Client: Which surface of the target does this minibinder cover?

Consultant: A largely hydrophobic patch, made of helices and neighbouring loops, on the hydrogenase maturation protease of Prochlorothrix hollandica. Every structure here is computed, as is every verdict on whether a change helps, harms or maintains binding; nothing is measured.

Client: The target sequence is MGKTLGKTLIIGYGNTLRQDDGVGYGMAETVAEWGLPGVTCRSVHQLTPDLALLLVEVEQVIFIDVFRWQGEPGDRPSYRVEPVAVGGTRNPVGHSCNPRSILALGRSLFGATCTATWLLIPGQDFGFGETLSPLTIAAQAEALAYLNAILIPDAPS

The starting binder is MTLEEQALRALAKKVIEEHADGNPRAVFRQKLSKGTYAKDPELLEEAFDIFDEALEEYRRANQ

Backbone model:
């Protein structure tokens, strides 16, 4: 059981018809196949407000998304892990549904107390298609190893 | 419809479907009890207007 004394929610999102934009969706499907107790996964093409209902039942939520890689030659792109904070300096909860708005809804409507984390995968290609670029495939593999490490800890027997 | 109203409608539909044989209104209130809506009578009234609308839709569909 290790660090996951409670339940974890994985929400992977993105448009699977736009090449690297589908990586979050696909990663959530992959983690679901691991069949981990205490881990619930959702793969969606876009975030919707009803996802806030799920936050009440978990101790943490991990949102998996892509970011557009614009790095310099010689930089090595990798995944990023960033906290999702409610009510930053500007309130992004307006007319768009994003991880911050979903966290805010869960807290305000339902009293959710989970932590929220953004797992961001670098993307290069965003044209029409279902194929991930080699850059995104490599970063996805590293991010999946990270998820495996934090979701399947060495538990005391 | 605002993001809040969409989330409340989704909760109402889920609760009604799961507790049709019991007291879905009480379950809906309980689900809101830890949030800010439970502390504001006007917001709570709006949430129950949404619940009542969803309940009427359910009853028409399941005569």
């Amino acid at each position: 059981m290790g660090k996951t004394l409670g339940k974890t929610l994985i929400i992977g999102y993105g448009n699977t018809l736009r090449q690297d934009d589908g990586v979050g969706y696909g990663m959530a499907e992959t983690v679901a196949e691991w069949g981990l107790p205490g881990v619930t996964c959702r793969s969606v093409h876009q975030l919707t407000p009803d996802l806030a209902l799920l936050l009440v039942e978990v101790e943490q939520v991990i949102f998996i998304d892509v970011f557009r890689w614009q790095g310099e030659p010689g930089d090595r792109p990798s995944y990023r892990v960033e906290p999702v904070a409610v009510g930053g300096t500007r309130n992004p909860v307006g007319h768009s549904c994003n991880p911050r708005s979903i966290l805010a809804l869960g807290r305000s409507l339902f009293g959710a107390t989970c932590t929220a984390t953004w797992l961001l995968i670098p993307g290069q290609d965003f044209g029409f298609g279902e194929t991930l670029s080699p850059l995104t495939i490599a970063a996805q593999a590293e991010a999946l190893a990270y998820l495996n490490a934090i979701l399947i800890p060495d538990a005391p027997s | 419809m605002t993001l809040e109203e969409q989330a409340l409608r989704a909760l109402a539909k889920k609760v009604i479907e799961e507790h049709a044989d019991g007291n879905p209104r009480a379950v809906f209130r309980q689900k809101l009890s830890k949030g800010t809506y439970a502390k504001d009578p006007e917001l709570l009234e709006e949430a129950f207007d949404i619940f009542d609308e969803a309940l009427e839709e359910y009853r028409r569909a399941n005569q």

How do they meet?

Consultant: The binder's first helix lies across target P49, D50, L53, C97, L105, L109 and F110. Its second helix puts L32 against target F110, and the following loop hydrogen-bonds to target S108. Each candidate is compared with the template, the best design so far.

Client: What happens with L8A and L32Q in the binder?

Consultant: The pair scores far below the template. Binder L8 rests on target L109 and binder L32 on target F110, but the candidate has no reliable bound arrangement. Shortening one leucine and making the other polar plausibly strips away hydrophobic contact, though their effects cannot be separated.

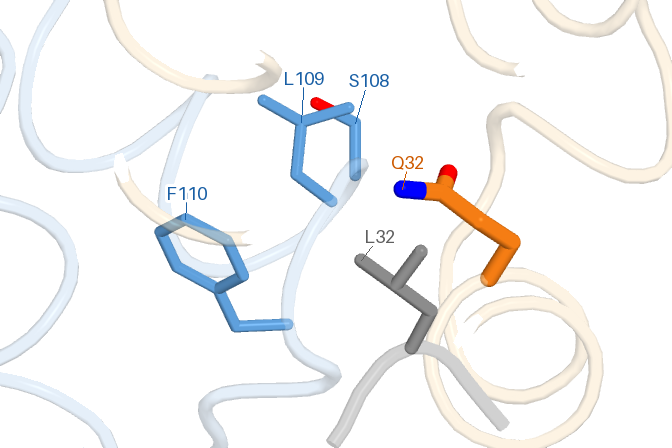
L32Q near target S108, L109 and F110, with the old side chain gray, the new one orange and target residues blue. Each close-up shows one of several predicted models, with close polar atoms joined by dashes; the text counts only contacts that most of the models share.

Client: And L11W with K31Y?

Consultant: Predicted affinity decreases sharply. In the template, binder L11 sits against target L53 and F110, while binder K31 only grazes L109 and F110. With both aromatics present, the binder cannot be placed with confidence. Crowding is possible, from either change.

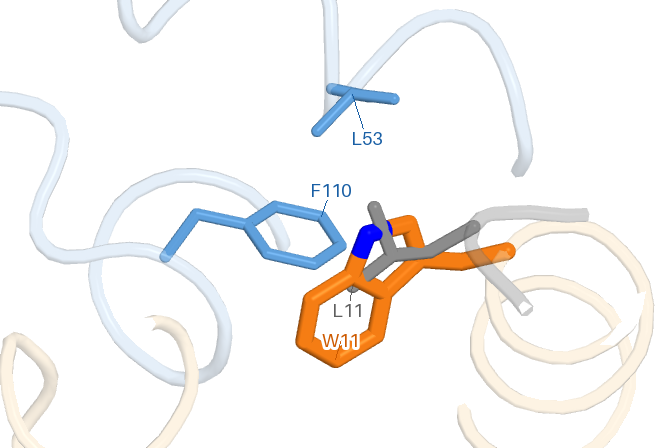
L11W beside target L53 and F110.

Client: What about L3Y and E4M, early in the first helix?

Consultant: They come out behind in the prediction. Tyrosine keeps the leucine's contacts with target P49 and C97, trades L105 for S96 and S101, and hydrogen-bonds to the backbone of S96 and C97. Methionine at position 4 moves from target L105 to L109, and binder Y37 gains a backbone hydrogen bond to target S108. Leaving L105 may cost more than the new bonds return.

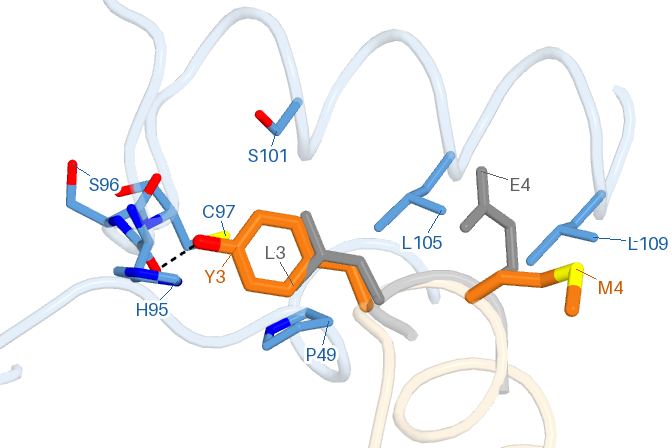
L3Y and E4M among target P49, S96, C97, S101, L105 and L109.

Client: How does L8R fare?

Consultant: It is strongly disfavored by the calculation. The leucine's contact with target L109 gives way to a complex too uncertain to interpret. A charged side chain is probably a poor partner for that hydrophobic residue.

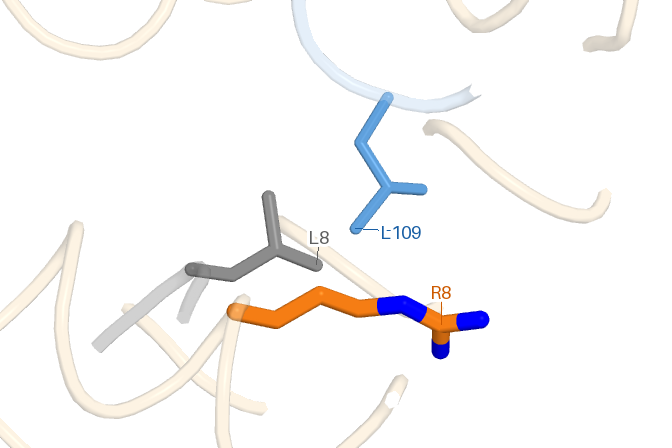
L8R next to target L109.

Client: Suppose we combine E17R and T36D.

Consultant: That candidate scores above the template and replaces it. Position 17, in the first helix, makes no lasting target contact either way. In the loop, aspartate keeps threonine's backbone hydrogen bond with target S108, while a further bond to that serine's backbone gives way to close packing. The pair leaves the binder slightly less negative, but neither change can be credited alone.

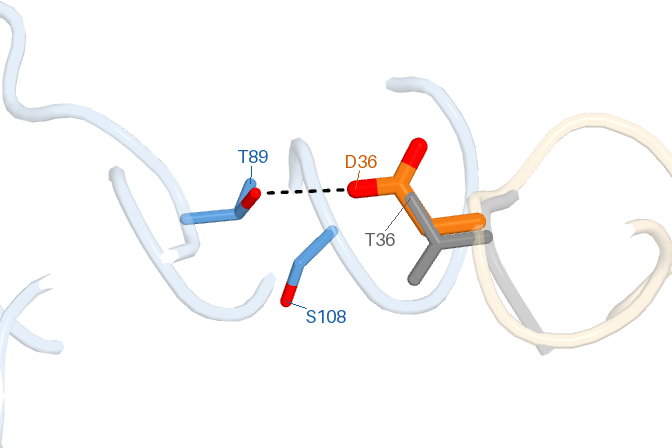
T36D with target T89 and S108.

Client: What does L32F do?

Consultant: It is expected to reduce affinity greatly. Leucine nestles against target F110, whereas phenylalanine merely brushes L109 and F110. Both are hydrophobic, so shape seems to matter: a rigid ring may not fit where the branched chain does.

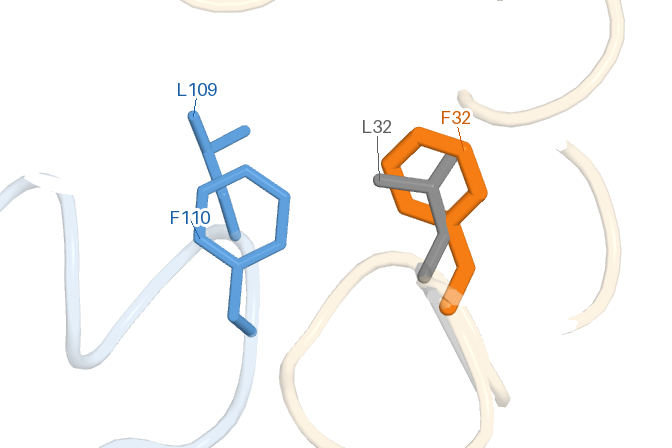
L32F near target L109 and F110.

Client: And L3M together with D36E?

Consultant: They score about level with the template, which stays. Binder L3 touches target L105 in this template, and methionine extends that to P49, S96, C97 and S101. Glutamate meets target S108 just as aspartate does. The wider reach brings no evident gain, unless the changes offset each other.

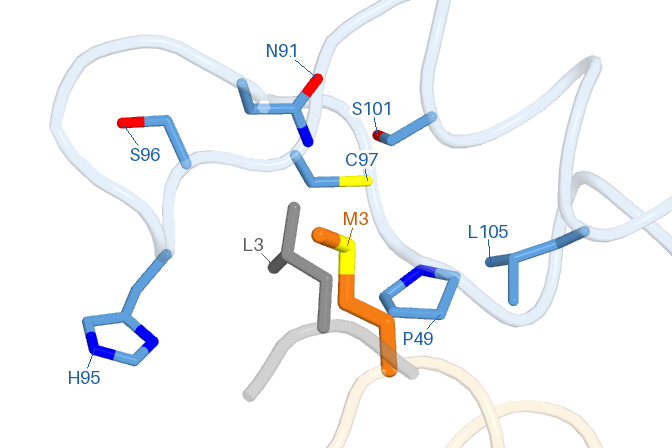
L3M among target P49, S96, C97, S101 and L105.

Client: What about K31D in the second helix?

Consultant: Predicted affinity decreases steeply. Lysine and aspartate both only skim target L109 and F110, so the contacts do not explain it. Reversing the charge might disturb the binder's own helix or its electrostatic match with the target.

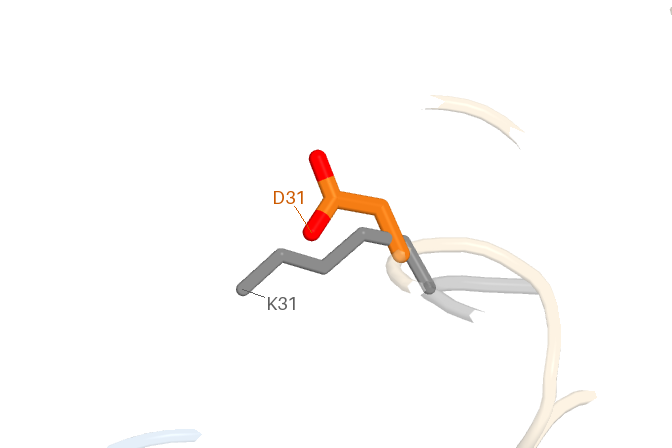
K31D, with no target residue near enough to be drawn.

Client: How do A7I and L32W do together?

Consultant: They come out far behind in the prediction. Binder A7 lies against target P49 and binder L32 against F110; with both enlarged, no dependable complex emerges. Either could be too bulky, and phenylalanine already suggests that position 32 takes rings poorly.

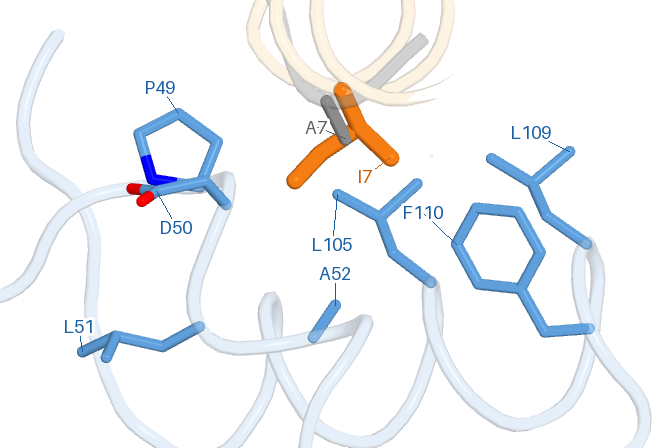
A7I near target P49, D50, L105, L109 and F110.

Client: And L32E with K34D?

Consultant: The calculation heavily disfavors them. Binder L32 normally covers target F110, and binder K34 lightly touches F110 and G111, but this candidate's placement is uncertain. An acid against an aromatic face is a likely liability, although the second helix also loses a lysine.

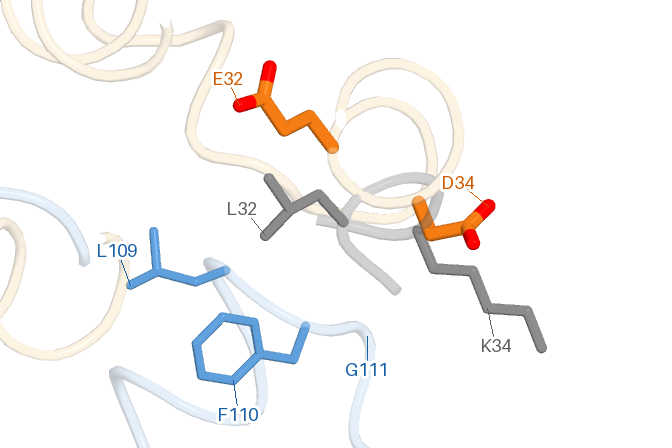
K34D and L32E near target L109, F110 and G111.

Client: What comes of Y37R in the loop?

Consultant: Predicted affinity increases, and this becomes the template. Tyrosine leans on target L109, while arginine only brushes S108 and L109. Elsewhere, binder E4 picks up target L109 and binder L3 loses L105. These shifts offer no clear explanation; a flexible, charged residue may simply suit the edge of the patch.

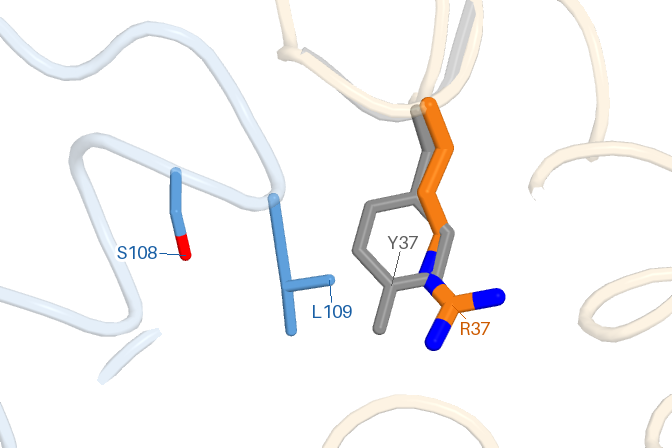
Y37R beside target S108 and L109.

Client: What about L11W by itself?

Consultant: It scores far below the template. Tryptophan meets the same target residues as leucine, L53 and F110, so the larger ring finds no new partner and probably fits less well. This change could be enough to account for the earlier result with K31Y.

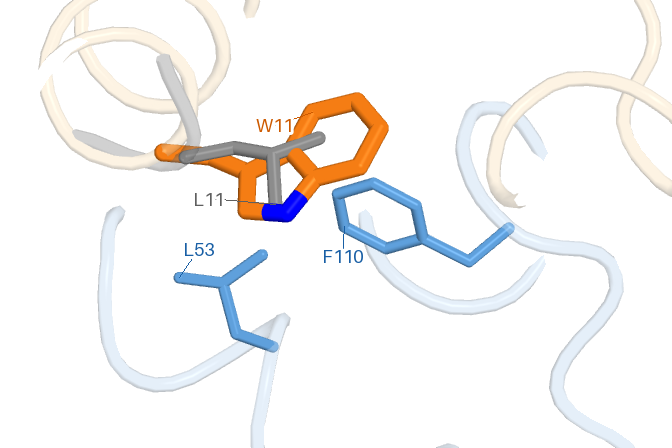
L11W against target L53 and F110.

Client: And L32Y?

Consultant: A large reduction in affinity is expected. Tyrosine gives up the leucine's contact with target F110 and just grazes L109. Binder A7 gains F110 and binder R37 settles onto S108 and L109, while binder L3 loses target G94 and binder D36 loosens against S108. As with phenylalanine, the ring seems unable to take leucine's place.

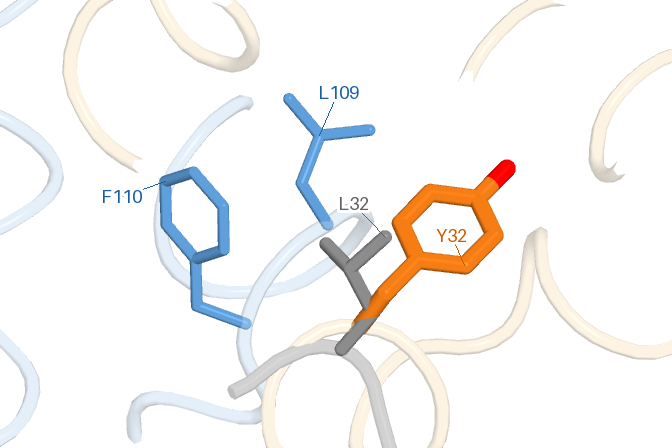
L32Y near target L109 and F110.

Client: How does T2I fare, near the binder's N-terminus?

Consultant: It comes out behind in the prediction. Neither threonine nor isoleucine holds a steady contact with the target, so the interface offers no explanation.

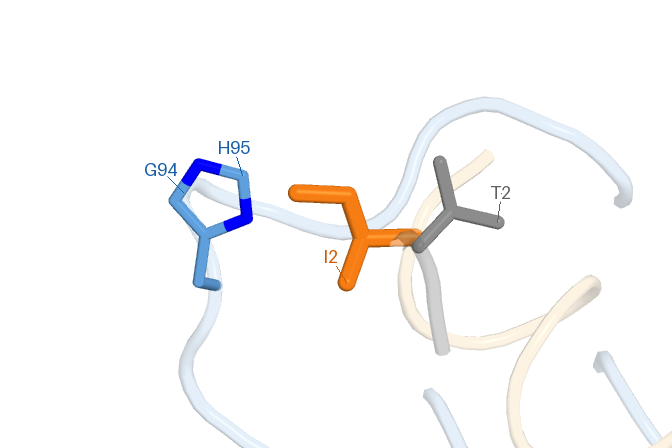
T2I with target G94 and H95.

Client: What does D36P do?

Consultant: Predicted affinity is essentially unchanged, and the template stays. Proline still rests on target S108 but, lacking an amide hydrogen, loses the backbone hydrogen bond. Binder R37 now bonds to and presses against S108, which may compensate. The first helix also adjusts: A7 trades target P49 for F110, L3 loses G94 and E4 loses L105.

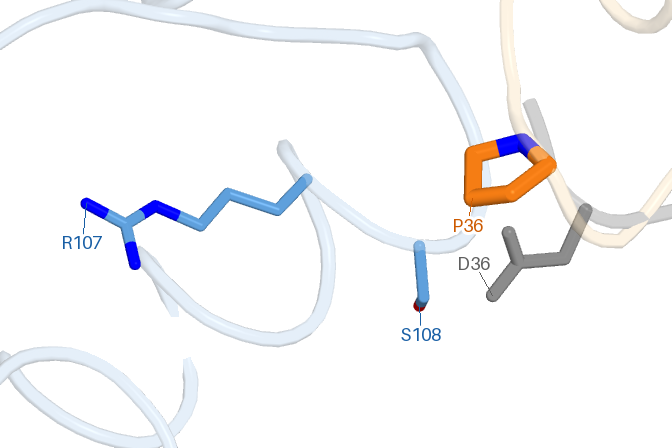
D36P beside target R107 and S108.

Client: And T2L?

Consultant: It is favored by the calculation and becomes the template. Leucine, like threonine, has no persistent target contact. However, binder A7 gains target F110, and binder R37 gains packing and a backbone hydrogen bond with S108, while binder D36 loses its packing there. The effect looks indirect. Given isoleucine's result, hydrophobicity alone cannot explain it; leucine may better suit the start of the helix.

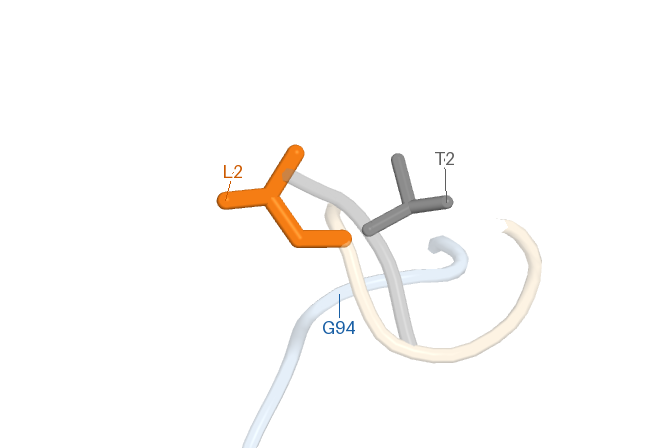
T2L near target G94.

Client: What about A7M?

Consultant: It scores well below the template, a large loss. Alanine touches target F110, and methionine spreads over P49, D50, L53, L109 and F110. But binder L3 loses P49, binder A10 loses D50 and binder R37 loses its hydrogen bond to S108, although binder D36 regains packing there. The longer side chain probably wedges its neighbours away from the target.

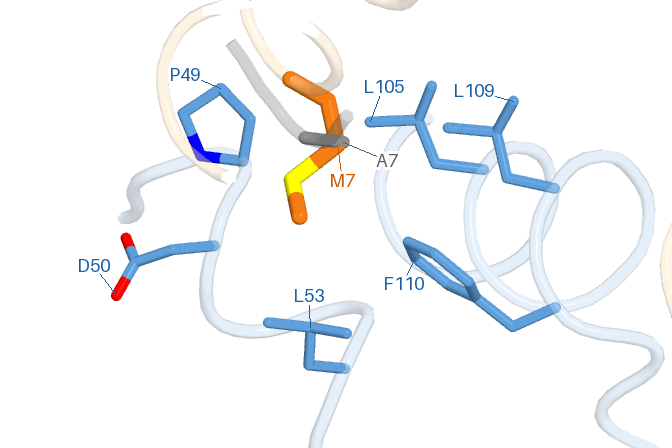
A7M among target P49, D50, L53, L109 and F110.

Client: And L43F, in the third helix?

Consultant: It ties with the template, near enough, and is not kept. Leucine has no stable target contact, while phenylalanine reaches target L109. That residue already has binder E4, L8 and R37 against it, so another partner may add little.

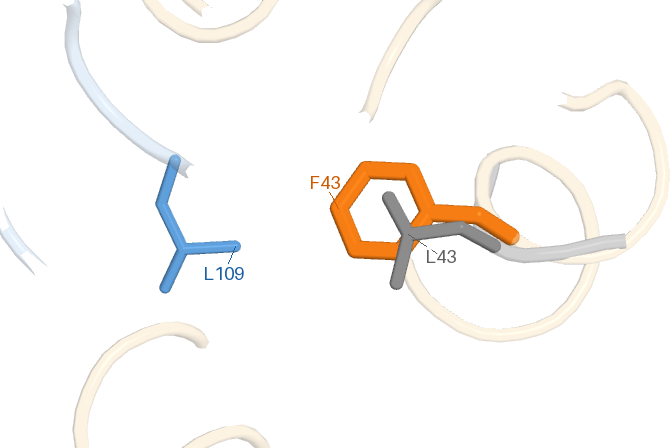
L43F beside target L109.

Client: Which design is best overall?

Consultant: The one carrying T2L, E17R, T36D and Y37R. It scores far above the starting binder, and its interface is predicted with confidence. Its sequence is MLLEEQALRALAKKVIREHADGNPRAVFRQKLSKGDRAKDPELLEEAFDIFDEALEEYRRANQ

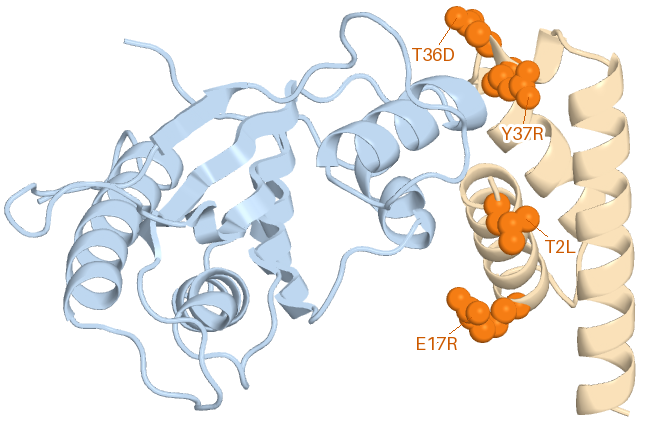
The whole final complex, with the target pale blue, the binder pale orange and side chains that differ from the start as orange spheres.

Client: So what does this target want from a binder?

Consultant: The predictions favor leucines on its hydrophobic patch: binder L8 on target L109, L11 on L53 and F110, and L32 on F110. They also favor a small alanine at position 7, which appears to let the first helix lie close, with binder L3 and Q6 on target P49 and binder A10 on D50.

At the edge, they favor a loop that hydrogen-bonds through its backbone to target S108, with arginine at 37 and some freedom at 36. Leucine at 2 and lysine at 31 are preferred for less certain reasons.

They argue against charge at 8, aromatic rings at 11 or 32, bulk at 7 and aspartate at 31. Polar residues at 32 also look unpromising, though they appear only in paired changes. Extra contacts alone are a poor guide, since predicted affinity here seems to depend more on fit.